# Replacements in a nanobody against a Clostridioides difficile tetratricopeptide repeat protein

Target, a tetratricopeptide repeat protein from Clostridioides difficile (possibly one domain of it): MNFDGFPGYSDTTYNALDSINKSLKYLDKNDSDYKKNASNIYNLKGVILMFHKRFDEAQQYLNKALYFNKDNEDPKYNLNTIKNI

Starting nanobody, numbered sequentially along the chain: DVQLVESGGGLVQAGGSLRVSCAASGRTSILQLMGWFRQAPGKEREFVAAISRSGGSEYYADSVKGRFTISRDSAKNTVYLQMNSLKPEDTAVYYCAASVAISRFMFGFLGLYQYWGQGTQVTVSS

Here is the predicted structure of the unmutated complex.
Amino acid sequence: MNFDGFPGYSDTTYNALDSINKSLKYLDKNDSDYKKNASNIYNLKGVILMFHKRFDEAQQYLNKALYFNKDNEDPKYNLNTIKNI
Amino acid sequence: DVQLVESGGGLVQAGGSLRVSCAASGRTSILQLMGWFRQAPGKEREFVAAISRSGGSEYYADSVKGRFTISRDSAKNTVYLQMNSLKPEDTAVYYCAASVAISRFMFGFLGLYQYWGQGTQVTVSS
């Protein structure tokens, strides 16, 4: 069921959070792209939470995405969506 | 509350070019990503290209890289797909799609996109 002004997401994303958490756990901190990868994964976690209408949690992870990479525009855009819902 | 309308489809010879357009109307301020999918007869709908709200991020399927260019005109809430070096394999109905969110990991997944147009036919003759 869609939230007011925020369309719902299909049930196919139901277990995506488990996969995301595993991806975060096994990121190689020695990888030169570690911060960029972490930022993108936290952004994805935020997006999944937005589609489940868990907006406070989504904001926390979108801000964490910015912490890892301040130049990542994706979490900035996604935070703006939450603000305008 | 968001409507997407495609235009510009048609018949073109192999090696030719065509530009399709997608105009968004309604509550467009919530859209963060707009793009194109296509569906040939008997095949699944597949990702073609997408562009972020700012125009700073562009995404392409491998099959169209170097041949197709996505762009946008934020003043008119319109997204364009310039298709060059067209092949018969590019024949499909092209659908405009839009999402309220953006993720580099999900831009090619149908489930990211909440709004869809009616489609415009592109036919590439040999």
């Amino acid at each position: 069921m869609n939230f007011d002004g925020f369309p719902g997401y299909s049930d196919t994303t139901y277990n995506a959070l488990d996969s995301i958490n595993k991806s975060l756990k096994y990121l190689d901190k020695n990888d030169s792209d570690y911060k960029k990868n972490a930022s993108n994964i936290y952004n994805l976690k935020g997006v999944i939470l937005m589609f489940h209408k868990r907006f406070d949690e989504a904001q926390q992870y979108l801000n964490k995405a910015l912490y890892f990479n301040k130049d990542n525009e994706d979490p900035k855009y996604n935070l703006n969506t939450i603000k305008n819902i | 509350d968001v409507q997407l309308v495609e235009s510009g489809g048609g018949l073109v010879q192999a090696g030719g070019s065509l530009r399709v357009s997608c105009a968004a109307s309604g509550r467009t301020s919530i859209l963060q990503l707009m793009g194109w999918f296509r569906q040939a007869p008997g095949k699944e709908r597949e990702f073609v290209a997408a562009i972020s709200r700012s125009g700073g991020s562009e995404y392409y399927a491998d099959s169209v890289k170097g041949r197709f260019t996505i762009s946008r005109d934020s003043a008119k809430n319109t997204v364009y797909l310039q298709m060059n070096s067209l092949k018969p394999e590019d024949t499909a109905v092209y659908y405009c799609a839009a999402s309220v969110a953006i993720s580099r990991f999900m831009f090619g997944f149908l489930g990211l996109y909440q709004y869809w147009g009616q489609g415009t036919q592109v036919t590439v003759s040999s």

Nothing was measured in a lab, so structures and outcomes alike are computed predictions.

## 1. Ala101Lys/Gln114Val

In the binder's CDR3, Ala101 lay against target Val47 and Phe51, and Gln114 against target Pro7 and Phe51. With both replaced, the binder was predicted to bind far less strongly, so the starting design remained the running best. No reliable pose emerged. A charged lysine may have suited this greasy patch poorly, but Val114 could also have been responsible.

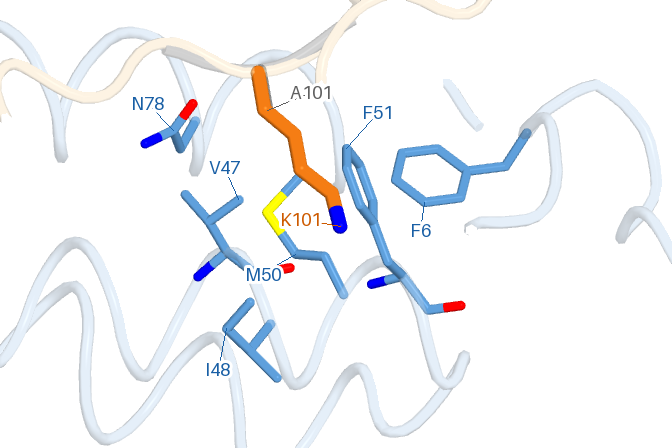
Ala101Lys on the earlier design's pose, with the old side chain gray, the new one orange and target residues, including Val47 and Phe51, blue. These views use one predicted model apiece and draw its polar contacts as dashes; a bond that most other predictions lack is treated as absent in the text.

## 2. Gln32Ala

Gln32, in CDR1, rested on target Tyr77 and hydrogen bonded to its backbone and to target Thr81. In the presence of Gln32Ala, predicted binding appeared enhanced, and this became the running best. Alanine only grazed Tyr77, but binder Arg53 now leaned on that tyrosine and binder Ser54 gained a backbone hydrogen bond to it. The smaller residue probably let CDR2 settle closer.

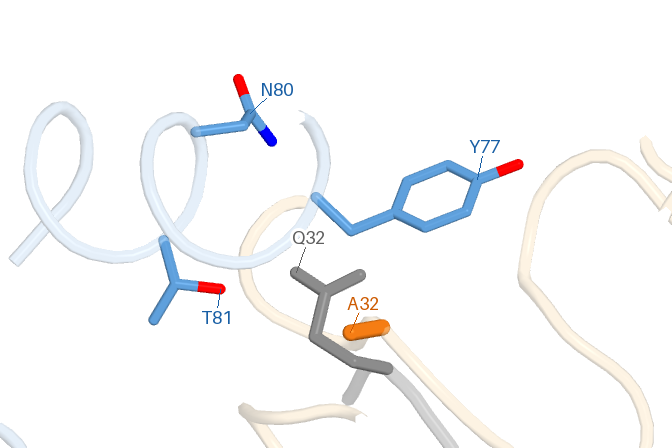
Gln32Ala beside target Tyr77, Asn80 and Thr81.

## 3. Phe109Arg

Phe109, in CDR3, had no steady contact with the target. The Phe109Arg variant was predicted to engage about as strongly as the running best did, and was not kept. Arginine found no lasting partner either, which likely explained the indifference.

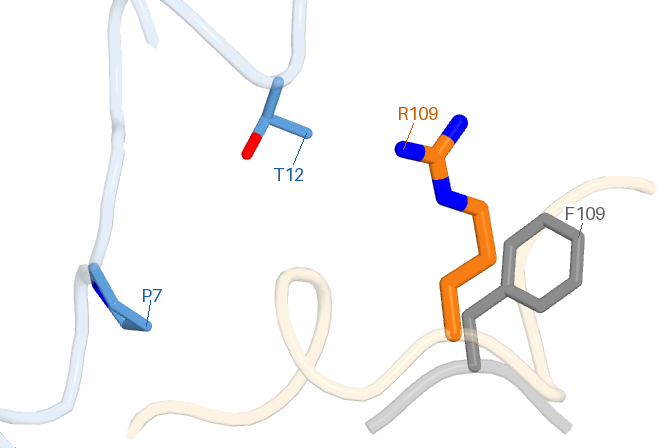
Phe109Arg with target Pro7 and Thr12.

## 4. Ser103Ala/Arg104Pro

In CDR3, Ser103 brushed target Asn43, Leu44 and Asp74, while Arg104 lay against target Asn40. Edited this way, the binder was expected to bind far less strongly, and the pair was dropped. There was no dependable pose. Proline restricts the backbone and may have distorted the loop, though neither replacement was tested alone.

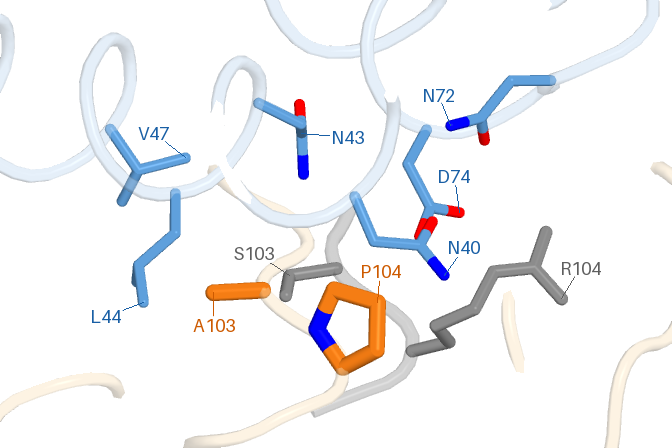
Ser103Ala/Arg104Pro near target Asn40, Asn43, Leu44 and Asp74.

## 5. Ser54Glu

Ser54, in CDR2, hydrogen bonded to target Glu73 and Tyr77. With Ser54Glu, modelled binding appeared diminished, so serine stayed. Glutamate rested on Tyr77 without those bonds, and the pose shifted, pulling binder Arg53 off Tyr77 and costing two CDR3 contacts while adding one. Placing a negative charge near Glu73 may have compounded the lost bonds.

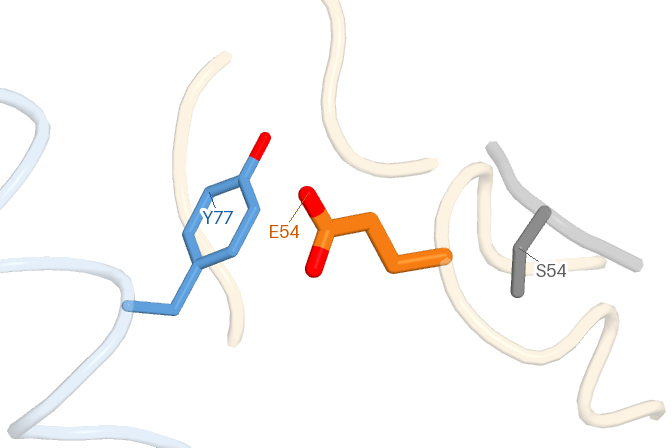
Ser54Glu beside target Tyr77, with the old binder laid onto the new pose.

## 6. Phe109Arg/Leu112Phe

Phe109 was still without a partner, while Leu112, also in CDR3, touched target Phe51. This variant was predicted to engage the target more strongly than the running best did, and took its place. Phe112 reached both Val47 and Phe51 on the target, whereas Arg109 made no steady contact. Since Phe109Arg alone had been neutral, the gain probably came from the larger ring covering more hydrophobic surface.

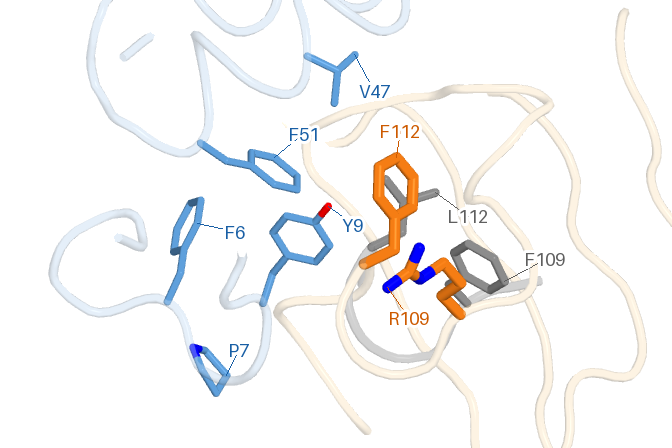
Leu112Phe and Phe109Arg with target Phe6, Pro7, Tyr9, Val47 and Phe51.

## 7. Ile30Ser/Ser52Ile/Phe105Ser/Gln114Met

Ile30 in CDR1 touched target Asn84 and made a backbone hydrogen bond to target Thr81, and Ser52 in CDR2 lay on target Tyr77. In CDR3, Phe105 covered target Asn40, Ile41 and Leu44, while Gln114 grazed target Pro7 and Phe51. With all four replaced, the binder was predicted to bind more strongly, and it became the running best.

The pose shifted. Both new serines lacked steady contacts, Ile52 stayed on Tyr77, and Met114 settled against target Tyr9 and Phe51. Binder Ala101 gained target Met50 and binder Arg104 gained target Asp74, while binder Arg27 lost its bond to Asn84. Flexible, nonpolar methionine plausibly suited the aromatic pair, but no single replacement could be credited.

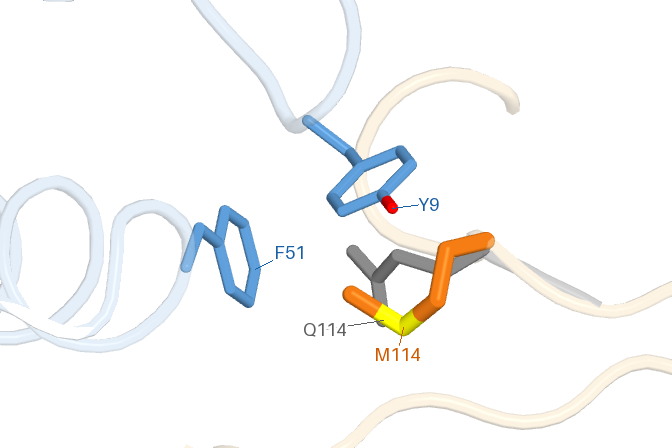
Gln114Met beside target Tyr9 and Phe51, with the old binder laid onto the new pose.

## 8. Leu31Ile/Ile102Phe/Gly108Ala/Leu110Val

Leu31 in CDR1 and Gly108 in CDR3 had no steady contacts. Ile102, in CDR3, sat against target Asp74 and Tyr77, its backbone hydrogen bonded to target Asn43 and Asn78. Nearby Leu110 touched target Phe3 and bonded through its backbone to target Asp4. With these replacements, predicted binding appeared greatly diminished, and none was kept. Phe102 lost the Asn43 bond, Val110 lost both contacts, and the other two remained uninvolved. A bulky ring at 102 or a shorter side chain at 110 could have been responsible.

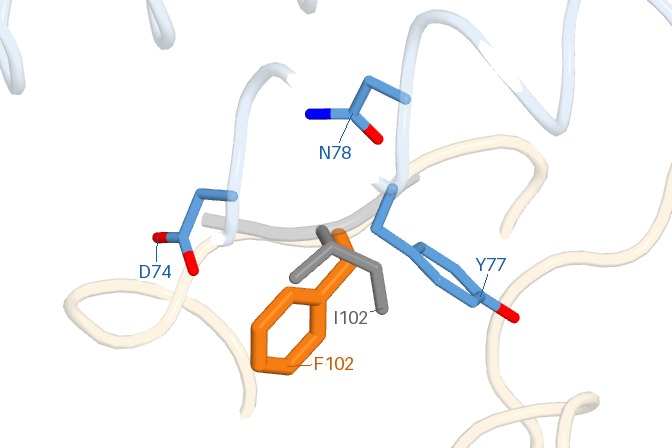
Ile102Phe among target Asp74, Tyr77 and Asn78.

## 9. Ile102Lys

Ile102 held its backbone against target Asn43 and Asn78 while touching target Asp74 and Tyr77. The Ile102Lys variant was predicted to engage far less strongly than the running best did, and was discarded. No credible pose was found. Although Asp74 offered an opposite charge, the site seemed to favor isoleucine's nonpolar, branched shape.

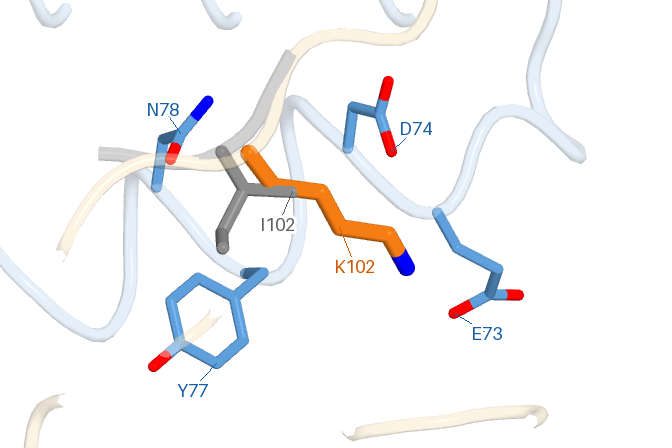
Ile102Lys among target Glu73, Asp74, Tyr77 and Asn78.

## 10. Ile52Glu/Ser99Asp/Ala101Gln/Ser103Val

Ile52 touched target Tyr77, and Ala101 touched target Val47 and Met50. In CDR3, Ser99 skimmed target Phe51, and Ser103 skimmed target Asn43, Leu44, Val47 and Asp74. So edited, the binder was expected to bind far less strongly, and the set was dropped. It docked differently: neither acidic residue held a contact, Gln101 moved to target Thr81, and Val103 took over Val47 and Met50. Crowding at 101 and 103, or the added charges, may have displaced the loop.

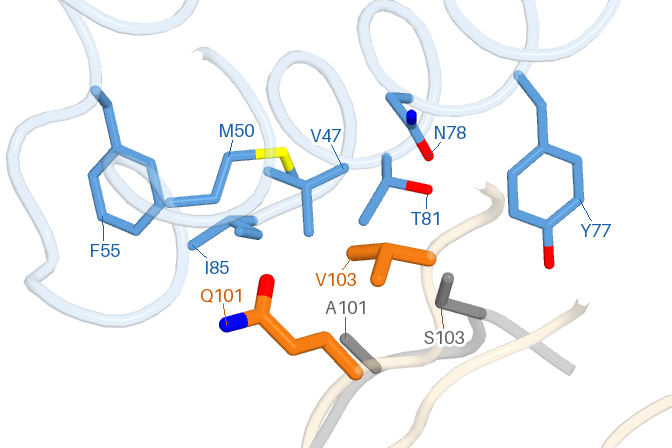
Ala101Gln and Ser103Val near target Val47, Met50 and Thr81, with the old binder laid onto the new pose.

## 11. Arg109Ile

In the running best's pose, Arg109 now lay against target Asp4 and Phe6 and hydrogen bonded to the Asp4 backbone. With Arg109Ile, modelled binding appeared sharply diminished, so arginine stayed. Isoleucine made no steady contact and the pose shifted. Binder Met106, Leu110 and Gly111 lost links to target Phe6, Asp4 and Tyr9, respectively. Arginine, dispensable earlier, had apparently come to secure the target's N-terminal loop with its long, hydrogen-bonding side chain.

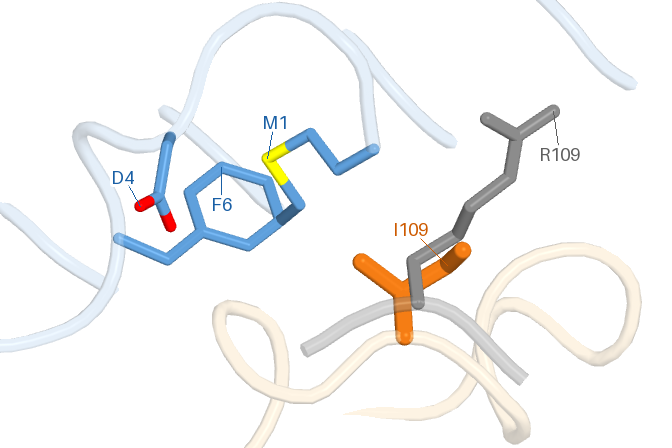
Arg109Ile beside target Met1, Asp4 and Phe6.

## 12. Phe112Thr

Phe112 nestled among target Phe6, Val47 and Phe51. The Phe112Thr variant was predicted to engage far less strongly than the running best did, and was set aside. It gave no trustworthy pose. Small, polar threonine presumably could not fill that hydrophobic space.

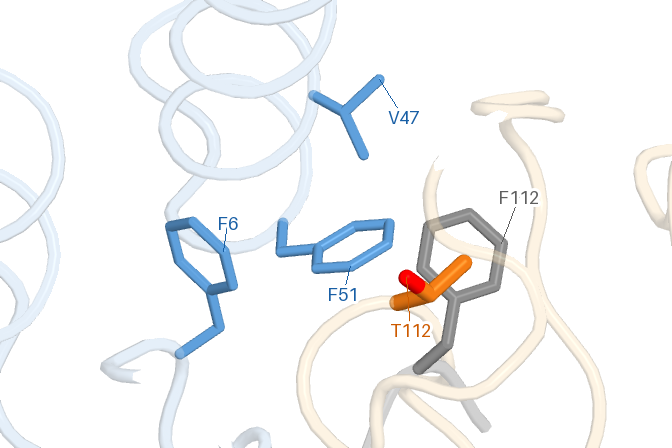
Phe112Thr among target Phe6, Val47 and Phe51.

## 13. Ile102Val/Ser103Pro

Ile102 contacted target Asn43, Asp74, Tyr77 and Asn78, while Ser103 made only glancing contacts around target Leu44. With this pair, the binder was predicted to bind far less strongly, and neither was carried forward. The pose was unresolved. Valine offers less surface, and proline might have bent the neighboring hydrogen-bonded backbone, but their effects could not be separated.

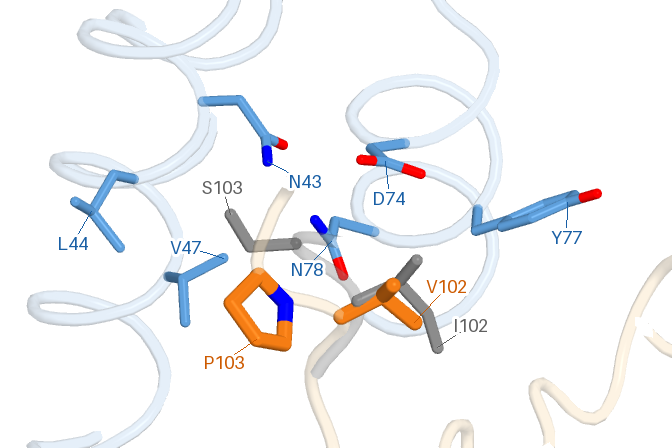
Ile102Val/Ser103Pro near target Asn43, Leu44, Asp74, Tyr77 and Asn78.

## 14. Ser54Asn/Ser99Pro/Arg109Tyr/Gly111Asn

Ser54 touched target Tyr77, Ser99 grazed target Phe51, and Arg109 held target Asp4 and Phe6. Gly111, in CDR3, shared a backbone-to-backbone hydrogen bond with target Tyr9. In the presence of these replacements, predicted binding appeared much diminished, and the running best stood. No firm pose formed. Losing Arg109 was one plausible cause, and constraining the loop at 99 or 111 was another.

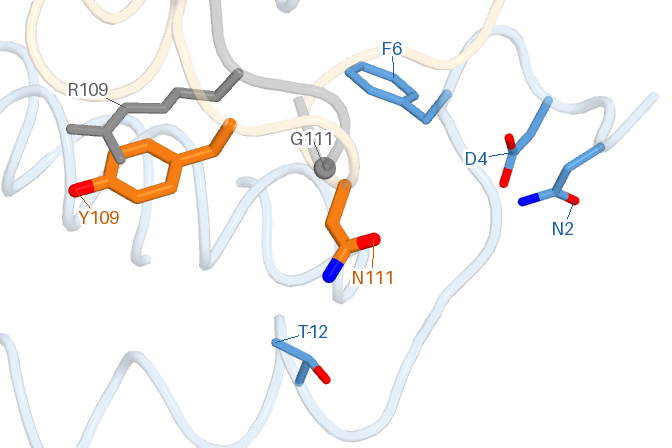
Gly111Asn and Arg109Tyr near target Asn2, Asp4, Phe6 and Thr12.

## 15. Phe112Gln

The ring of Phe112 bridged target Phe6, Val47 and Phe51. The Phe112Gln variant was expected to engage far less strongly than the running best did, so phenylalanine stayed. Glutamine only brushed target Tyr9 and Phe51, while binder Arg109 and Leu110 lost contacts with target Asp4 and Phe3. Together with the leucine and threonine results, this suggested a need for nonpolar bulk, which may also have steadied the neighboring residues.

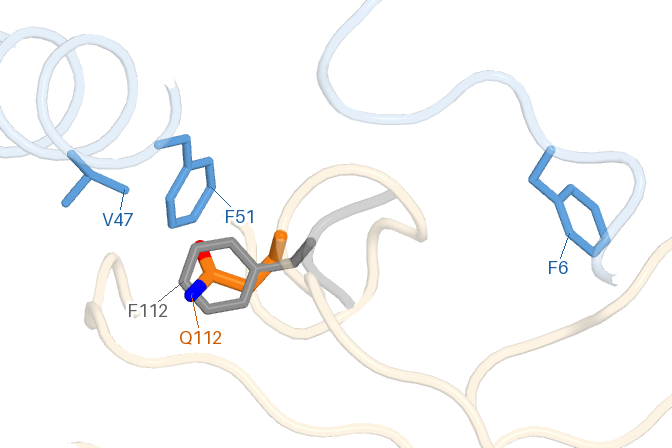
Phe112Gln among target Phe6, Val47 and Phe51.

## 16. Ser57Thr/Val100Phe/Ser103Asp/Arg109Lys

Ser57 in CDR2 grazed target Tyr77, and Val100 in CDR3 touched target Phe51. Ser103 lightly met target Asn43, Leu44, Val47 and Asp74, and Arg109 held target Asp4 and Phe6. Edited at all four, the binder was predicted to bind less strongly, and the variant was not kept.

In a shifted pose, Phe100 spread across target Phe6, Met50, Phe51 and Thr81, and Asp103 hydrogen bonded to Asn43 and the Leu44 backbone. Thr57 and Lys109, however, held nothing steadily, and binder Met106 left Phe6. The new contacts may not have repaid the loosened N-terminal loop, though no replacement was isolated.

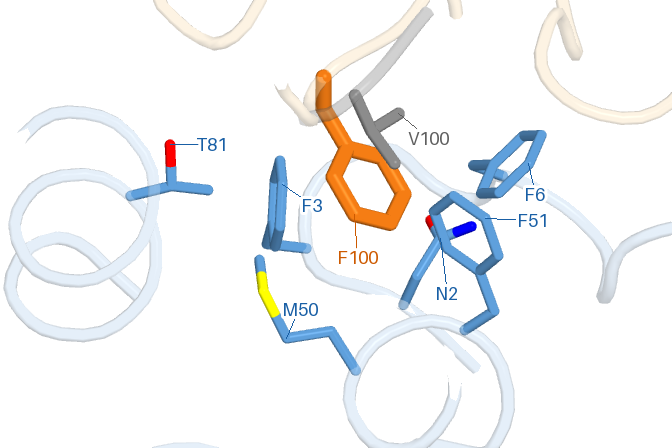
Val100Phe near target Phe6, Met50, Phe51 and Thr81.

## The best design and what the target favors

Variant 7 was the best overall, carrying Ile30Ser/Gln32Ala/Ser52Ile/Phe105Ser/Phe109Arg/Leu112Phe/Gln114Met. It had a confidently modelled interface and was predicted to bind far more strongly than the starting design.

Final sequence: DVQLVESGGGLVQAGGSLRVSCAASGRTSSLALMGWFRQAPGKEREFVAAIIRSGGSEYYADSVKGRFTISRDSAKNTVYLQMNSLKPEDTAVYYCAASVAISRSMFGRLGFYMYWGQGTQVTVSS

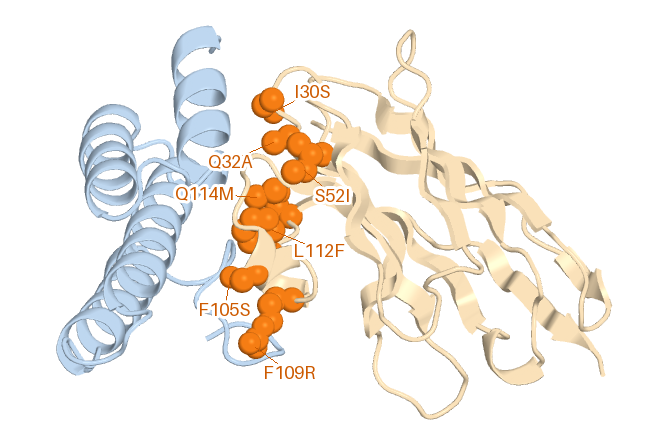
The final complex, with the target pale blue, the binder pale orange and side chains that differ from the start as orange spheres.

The predictions favored a CDR3 that covered the target's hydrophobic patch of Phe6, Tyr9, Val47, Met50 and Phe51. That meant a large nonpolar ring at binder position 112, flanked in the best design by nonpolar Val100, Ala101, Met106 and Met114. They also favored isoleucine at 102, with its backbone bonded to target Asn43 and Asn78, and in the final pose arginine at 109, holding target Asp4 alongside Leu110. Binder Arg104 added a salt bridge to target Asp74, and binder Gly111 a backbone bond to target Tyr9. Near target Tyr77, alanine at 32 and serine at 54 fared better than the larger alternatives.

The predictions disfavored polar residues at 112, lysine at 102, isoleucine at 109 and glutamate at 54. Prolines in CDR3 and larger residues at 101 also looked risky, although they were only tried alongside other replacements.